Minibinder design against ribosomal RNA-processing protein 8

An arginine, whose long side chain offers both a greasy stem and a charged tip, marked this site on ribosomal RNA-processing protein 8 from Platyhelminthes (the sequence may be one domain of it). The binder was an 88-residue helical protein. All structures and effects on binding here were a prediction model's plausible guesses, and none was measured.

Target sequence: MFKLMANYKVADLGCGDGRLSQLLPSNYEVYSFDLVSVNEHVIACDMAHTPLKNSEVDIAVFCLSLMGTNCSEFLYEANRILKSGGVLIIVDVTSRFDGKFNDFLKKLKRYGFAKQFSEITSDTYFVRALLRKASSCSSELVHSLPKLNLKPCSYKKR

Starting binder: GYKDMIEIIEKAFKKLEKLAKEAKKSKAKKADILKRTDGLYDYANGYMNMYLTDVANGEEEEKGDVKLVNELLVDLDKVVAKIKKTLQ

The two are predicted to dock like this:
């Protein structure tokens, strides 16, 4: 069916050198964003303020990229750019959540995301979750959104 | 949880009531009022339905008044419809 051949639009938020784009099949159109562009395939931008239109992407990914202690703006932006029913994928280091990954995911309901799947990987180093956009955020209520505080993590190599 | 959801939904209704009053006073900002109304509706409706889905799946830890939530969904539809009718 033509549906099976459709291109999926993916926002790779905090992509580093854009490796996800290189790993996905060609029917995925990947927009690779990072604060710093290390190559021509990475779009330099603040992940709280991407150049994407409302409801433009099918999938938004934070893989090892929920940086800083104020990632609330990143999740608000992810909600804005995702299509209704679109997928949010989170992969990050278990220790950043200090044993409270489920509490973090519950807060994402306030950001319009309903959890479909979550786990700690078998090596216990990573958490991952798949969520769907169930509602848009409202600018009228943005100040009532809970803070998403994660432990700082150094992504810089030594 | 349930209590945090109810608090937010009450705030959404207060803002919708203010939009209804704005709509009655003037249609000069019709497009703006409709956009803000639709945003509040989508958010409140989605949040309450996420709660109800979690309850139905046995995944909601904070017990609450499901009957009240269903009544709030009906009230939400009514207030939004009233705003839109006023702006016609």
């Amino acid at each position: 069916m033509f549906k099976l051949m459709a291109n999926y639009k993916v926002a790779d938020l905090g992509c580093g050198d854009g490796r996800l784009s290189q790993l996905l099949p060609s029917n995925y159109e990947v927009y690779s964003f990072d604060l710093v562009s290390v190559n021509e395939h990475v779009i330099a931008c603040d992940m709280a303020h991407t150049p994407l239109k409302n409801s433009e992407v099918d999938i938004a990914v934070f893989c090892l990229s929920l940086m800083g202690t104020n990632c609330s703006e990143f999740l608000y932006e992810a909600n804005r750019i995702l299509k209704s029913g679109g997928v949010l994928i989170i992969v990050d280091v278990t220790s950043r959540f200090d044993g409270k990954f489920n509490d973090f995911l519950k807060k994402l309901k306030r950001y319009g995301f309903a959890k479909q799947f979550s786990e700690i990987t078998s090596d216990t180093y990573f958490v991952r979750a798949l969520l769907r956009k169930a509602s848009s955020c409202s600018s009228e209520l943005v100040h009532s959104l809970p803070k998403l505080n994660l432990k700082p993590c150094s992504y810089k190599k030594r | 949880g349930y209590k945090d959801m109810i608090e937010i939904i009450e705030k959404a209704f207060k803002k919708l009531e203010k939009l209804a009053k704005e709509a009655k006073k003037s249609k000069a900002k019709k497009a703006d009022i409709l956009k803000r109304t639709d945003g509040l509706y989508d958010y409140a409706n989605g949040y309450m339905n996420m709660y109800l889905t979690d309850v139905a799946n046995g995944e909601e830890e904070e017990k609450g008044d499901v009957k009240l939530v269903n009544e709030l969904l009906v009230d939400l539809d009514k207030v939004v419809a009233k705003i839109k009718k006023t702006l016609q």

At the start, the binder's first two helices met the target helix bearing Lys106, Lys109 and Arg110, and a target loop that included Ala134 through Leu141. Each candidate was built from the best design so far, the current lead, and compared with it. All swaps were in the binder.

1. Tyr43Asn replaced a helix 2 tyrosine that hydrogen-bonded to the backbone of target Arg110 and packed against Arg110, Cys137, Ser138 and Leu141. The swap was expected to reduce affinity greatly. No reliable binding pose emerged, probably because a short amide could not span the target's helix and loop as the ring had.

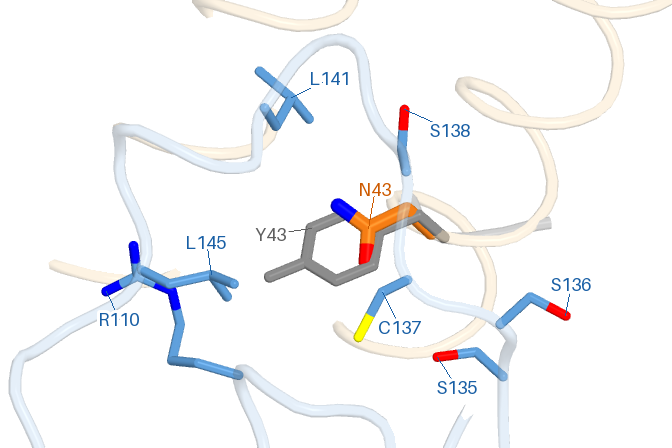
Tyr43Asn laid onto the earlier pose near target Arg110, Cys137, Ser138 and Leu141, with the old side chain gray, the new one orange and target residues blue. The close-ups each come from a single predicted structure, whose polar contacts are dashed; the text counts only contacts that most of the models share.

2. Ile8Asp put a carboxylate in helix 1, where isoleucine had rested against target Arg110. This candidate was far superior by the score and became the current lead. Asp8 only grazed target Leu141 and Ser144, but other binder residues rearranged: Met5 took over packing on Arg110, Leu16 reached Glu140, Tyr43 reached Ser136, and Lys15 lost its contacts. The benefit may have come from this reseating of helix 1, or from negative charge near Arg110, although no salt bridge appeared.

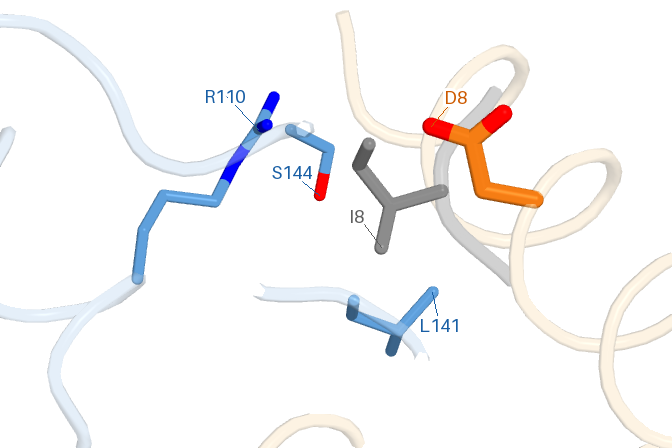
Ile8Asp with target Arg110, Leu141 and Ser144.

3. Asn49Arg/Glu61Asp changed a helix 2 residue and a loop residue, neither in steady contact with the target in the current lead. The pair was inferior by the score. The new side chains also stayed clear, while binder Asp42 lost its hydrogen bond to the target Ser136 backbone and Tyr43 left Ser136. Any effect was presumably indirect and could not be assigned to either swap.

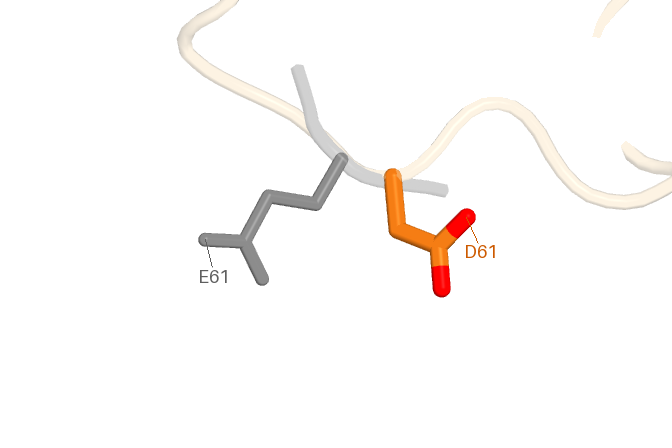
Glu61Asp, with no target residue close enough to draw.

4. Asp8Gly removed the helix 1 side chain that lightly brushed target Leu141 and Ser144. A large drop in affinity was predicted, and the model could not place the binder with confidence. Glycine can loosen a helix, but the lost carboxylate may also have mattered more than its sparse contacts suggested.

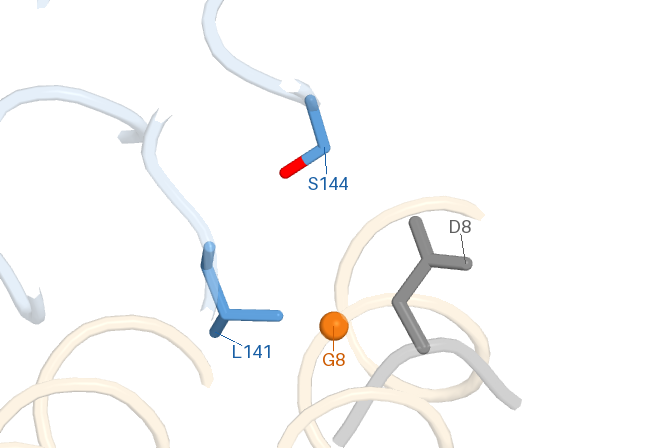
Asp8Gly laid onto the earlier pose, with target Leu141 and Ser144.

5. Gly46Lys added a long, charged side chain to helix 2, where glycine had just skimmed target Ala134 and Ser135. It was expected to reduce affinity. Lys46 packed on Ser135, while the Asp42 bond to the target Ser136 backbone and the Tyr43 contact with Ser136 disappeared. Lysine may have been too long for a position so near the loop.

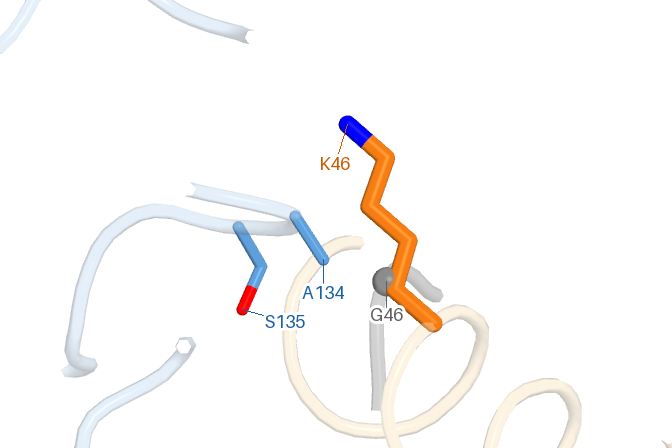
Gly46Lys with target Ala134 and Ser135.

6. Met5Leu/Leu72Phe altered the helix 1 methionine lying against target Arg110 and a helix 3 leucine with no steady target contact. The score was essentially unchanged, so the current lead stayed. Leu5 kept the Arg110 contact, Phe72 remained off the interface, and binder Tyr43 traded packing on Arg110 for an additional hydrogen bond to it. Either both swaps were mild or their effects cancelled.

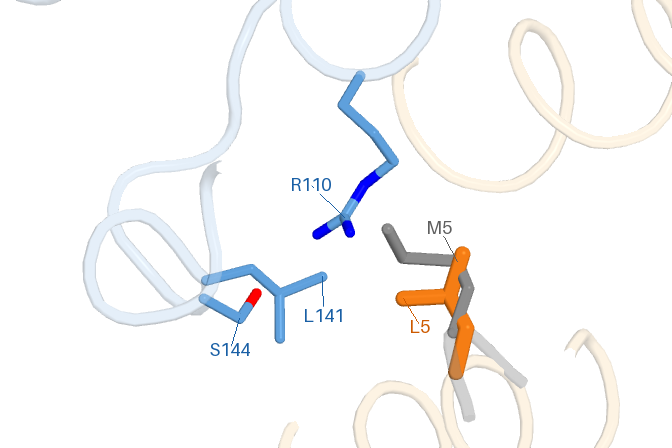
Met5Leu with target Arg110, Leu141 and Ser144.

7. Asp42Ser shortened a helix 2 residue that hydrogen-bonded to both the backbone and side chain of target Ser136. By the score, the result was far inferior. The binder adopted a different pose, leaving Ser42 in faint contact with target Tyr8, Gly85 and Val87. A carboxylate can accept several hydrogen bonds, and it probably held the loop in a way that one hydroxyl could not.

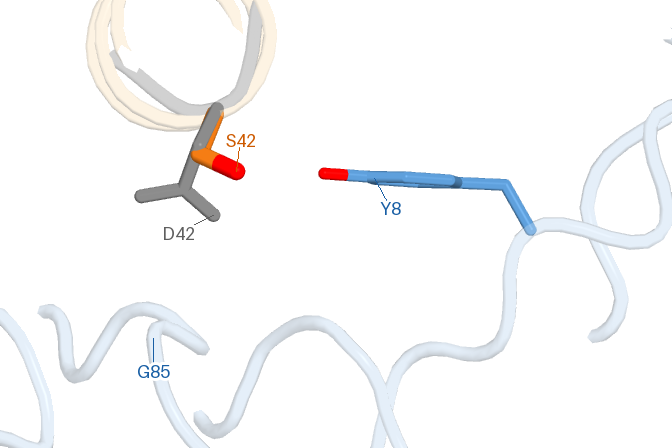
Asp42Ser with target Tyr8 and Gly85, the old binder laid onto the new pose.

8. Arg36Asn/Met50Arg changed two helix 2 residues. Arg36 had packed and formed a salt bridge with target Glu140, while Met50 had covered target Lys109, Gly112, Ala114 and Ala134. Together the swaps were expected to reduce affinity sharply, and no dependable pose was found. Losing the ion pair and putting positive charge on a largely nonpolar patch beside Lys109 were both plausible causes.

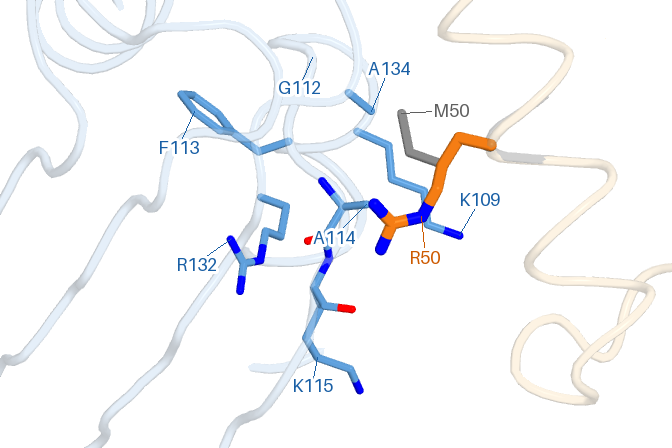
Met50Arg laid onto the earlier pose, with target residues including Lys109, Gly112, Ala114 and Ala134.

9. Asp8Ala trimmed the aspartate at the edge of target Leu141 and Ser144 to a methyl group. The candidate scored far below the current lead and had no convincing pose. Alanine favors helices, so glycine's flexibility was unlikely to be the whole story at this position. Aspartate seemed to contribute something beyond removing isoleucine's bulk, perhaps its charge, though the contacts did not show what.

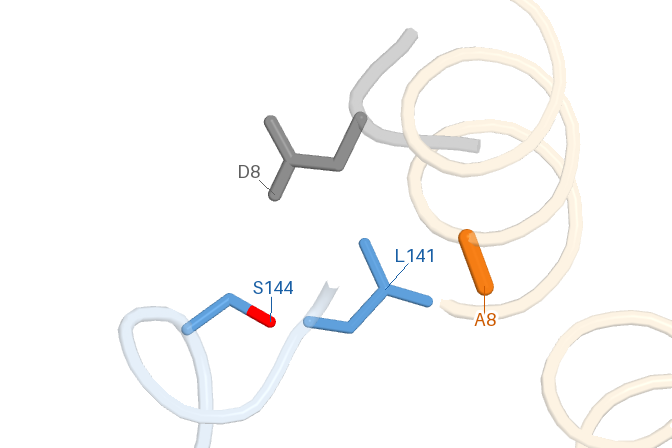
Asp8Ala laid onto the earlier pose, with target Leu141 and Ser144.

10. Gly1Lys/Glu60Ala replaced the N-terminal glycine, which had no steady target contact, and a loop glutamate paired with target Lys109. Predicted affinity fell steeply. Lys1 made a backbone hydrogen bond with target Arg110 and binder Glu61 paired with Lys106, but Ala60 made no lasting contact and Tyr43 left Ser136. Both swaps made the binder more positive near a basic target helix, so either could have been responsible.

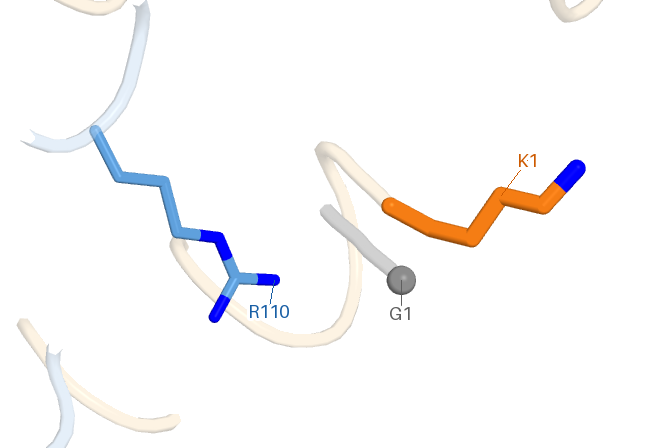
Gly1Lys with target Arg110.

11. Gly46Asn/Leu72Phe changed the helix 2 glycine that skimmed target Ala134 and Ser135, along with the helix 3 leucine outside the interface. The pair was expected to enhance affinity, and both swaps were carried forward. Asn46 packed on Ala134 and Ser135, while Phe72 made no steady target contact. A compact amide plausibly fitted better than lysine had, but its share could not be separated from that of Phe72. The same two Ser136 contacts were lost as in candidates 3 and 5, so that loss alone did not explain their poorer scores.

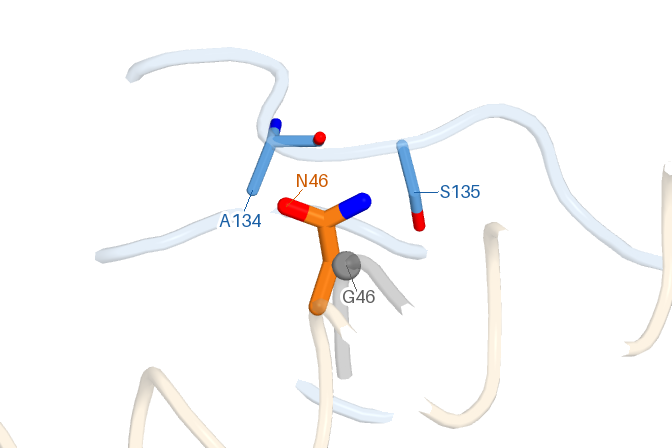
Gly46Asn with target Ala134 and Ser135.

12. Leu40Phe enlarged a helix 2 side chain seated against target Glu140 and Leu141. This proved far inferior by the score. Phe40 kept both contacts and added Ser138, and binder Asp8 formed a salt bridge with target Arg110. Binder Met5 reached Leu141, but Tyr43 lost touch with it. The ring may have crowded Tyr43, a cost that the added contacts apparently did not repay.

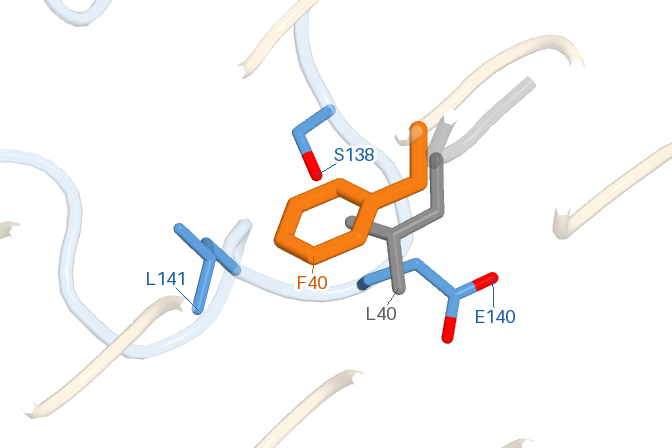
Leu40Phe with target Ser138, Glu140 and Leu141.

13. Met5Leu, this time alone, replaced the helix 1 methionine on target Arg110. It was superior by the score and became the current lead. Leu5 still packed on Arg110, binder Ile9 reached target Leu141, Tyr43 gained a hydrogen bond to Arg110, and Met50 left Lys109. The less flexible leucine may have seated helix 1 better. Since the swap had brought no gain in candidate 6, before Asn46 was present, its value seemed to depend on context.

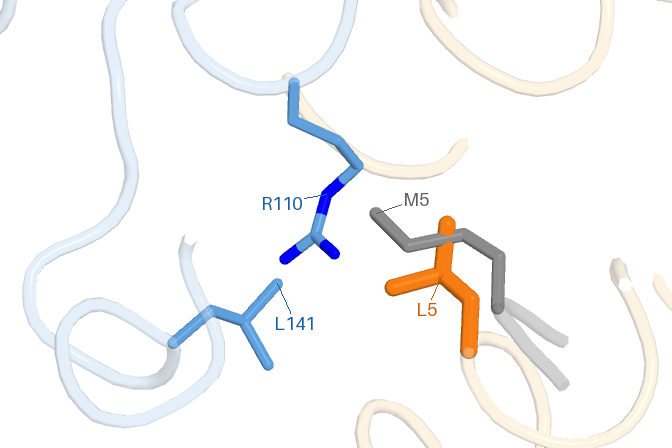
Met5Leu with target Arg110 and Leu141.

14. Gly39Glu added an acidic side chain at a helix 2 position that only brushed target Ser138. Affinity was expected to stay about level, and the swap was not kept. Glu39 made the same marginal contact, suggesting that it had room but no useful partner.

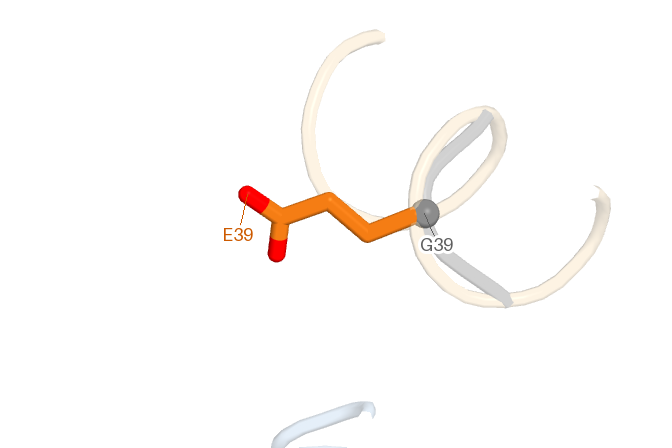
Gly39Glu, with no target residue close enough to draw.

15. Asn46Leu substituted a hydrocarbon of similar size for the helix 2 amide resting on target Ser135. It was expected to reduce affinity severely, and the pose became uncertain. Taken with the glycine and lysine results, this suggested that the serine-rich loop preferred a neighbor that was both compact and polar.

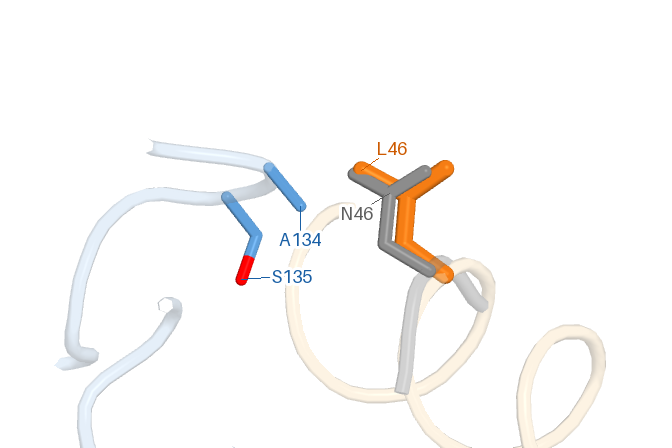
Asn46Leu laid onto the earlier pose, with target Ala134 and Ser135.

16. Arg36Ser took away the helix 2 arginine that lay along target Glu140 and formed a salt bridge with it. The score dropped far below that of the current lead, with no trustworthy pose. Serine had neither the reach nor the charge to engage Glu140. Losing Arg36 might therefore have been enough to explain candidate 8, leaving the effect of Met50Arg unknown.

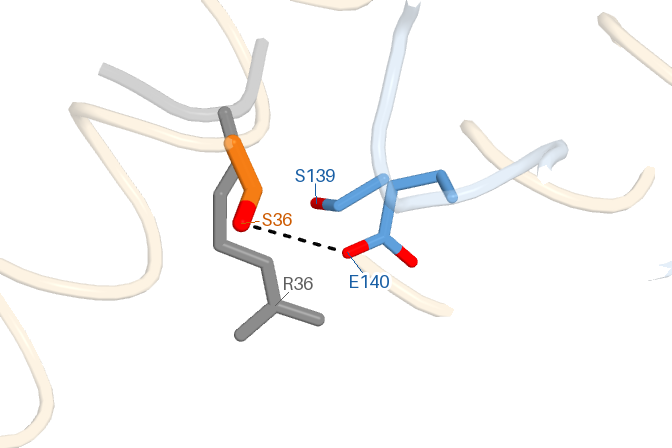
Arg36Ser laid onto the earlier pose, with target Ser139 and Glu140.

17. Ile9Met exchanged the branched helix 1 residue on target Leu141 for an unbranched one. The two designs scored about the same, and Ile9 was retained. Met9 also packed on Leu141, so either nonpolar shape seemed adequate.

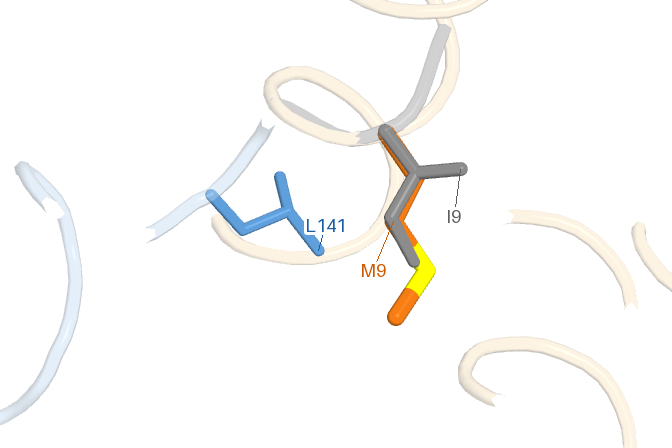
Ile9Met with target Leu141.

18. Ala12Asn enlarged a helix 1 residue in slight contact with target Glu140 and Leu141. The outcome was inferior by the score. Asn12 packed on Glu140, binder Asp8 hydrogen-bonded to target Ser144, and Met50 regained Lys109. These gains did not explain the decline, which might have reflected crowding or asparagine's weaker helix preference.

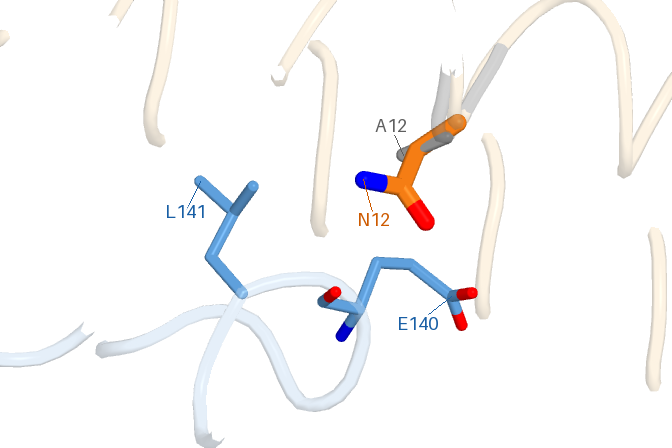
Ala12Asn with target Glu140 and Leu141.

Candidate 13 was the best design overall, carrying Met5Leu/Ile8Asp/Gly46Asn/Leu72Phe. It was far superior to the start by the score, and its interface was predicted with confidence.

Final binder: GYKDLIEDIEKAFKKLEKLAKEAKKSKAKKADILKRTDGLYDYANNYMNMYLTDVANGEEEEKGDVKLVNEFLVDLDKVVAKIKKTLQ

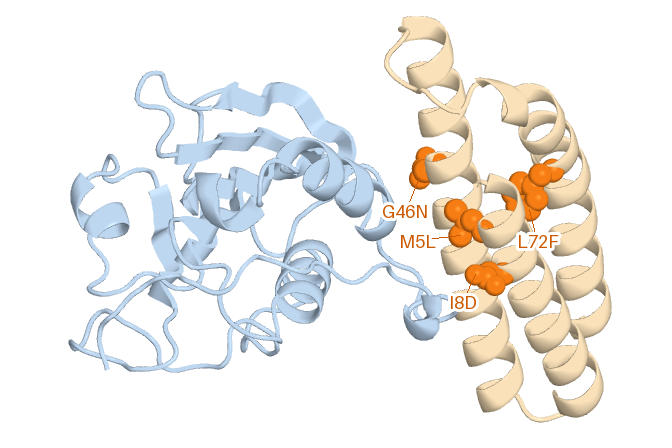
The final complex, with the target pale blue, the binder pale orange and side chains that differ from the start as orange spheres.

The predictions favored a binder that bridged target Arg110 and the loop around Glu140 and Leu141. On binder helix 2, that meant tyrosine at 43 to reach both, arginine at 36 to pair with Glu140, leucine at 40 against Leu141, and a compact polar residue at 46 beside Ser135. Aspartate was preferred to serine at 42, although it was not among the final model's steady contacts. Binder Tyr47 on target Lys109 and Arg110, Met50 on Ala114, Asp54 paired with Lys109, and Leu16 on Glu140 completed the interface, but none was tested alone.

On binder helix 1, the predictions favored leucine at 5 against Arg110, aspartate at 8 despite its few contacts, isoleucine or methionine at 9, and alanine over asparagine at 12. They argued against shortening binder residues 8, 36, 42 or 43, against phenylalanine at 40, and against lysine or leucine at 46. Adding positive charge near the basic target helix also looked unfavorable, though it was only tried in paired swaps.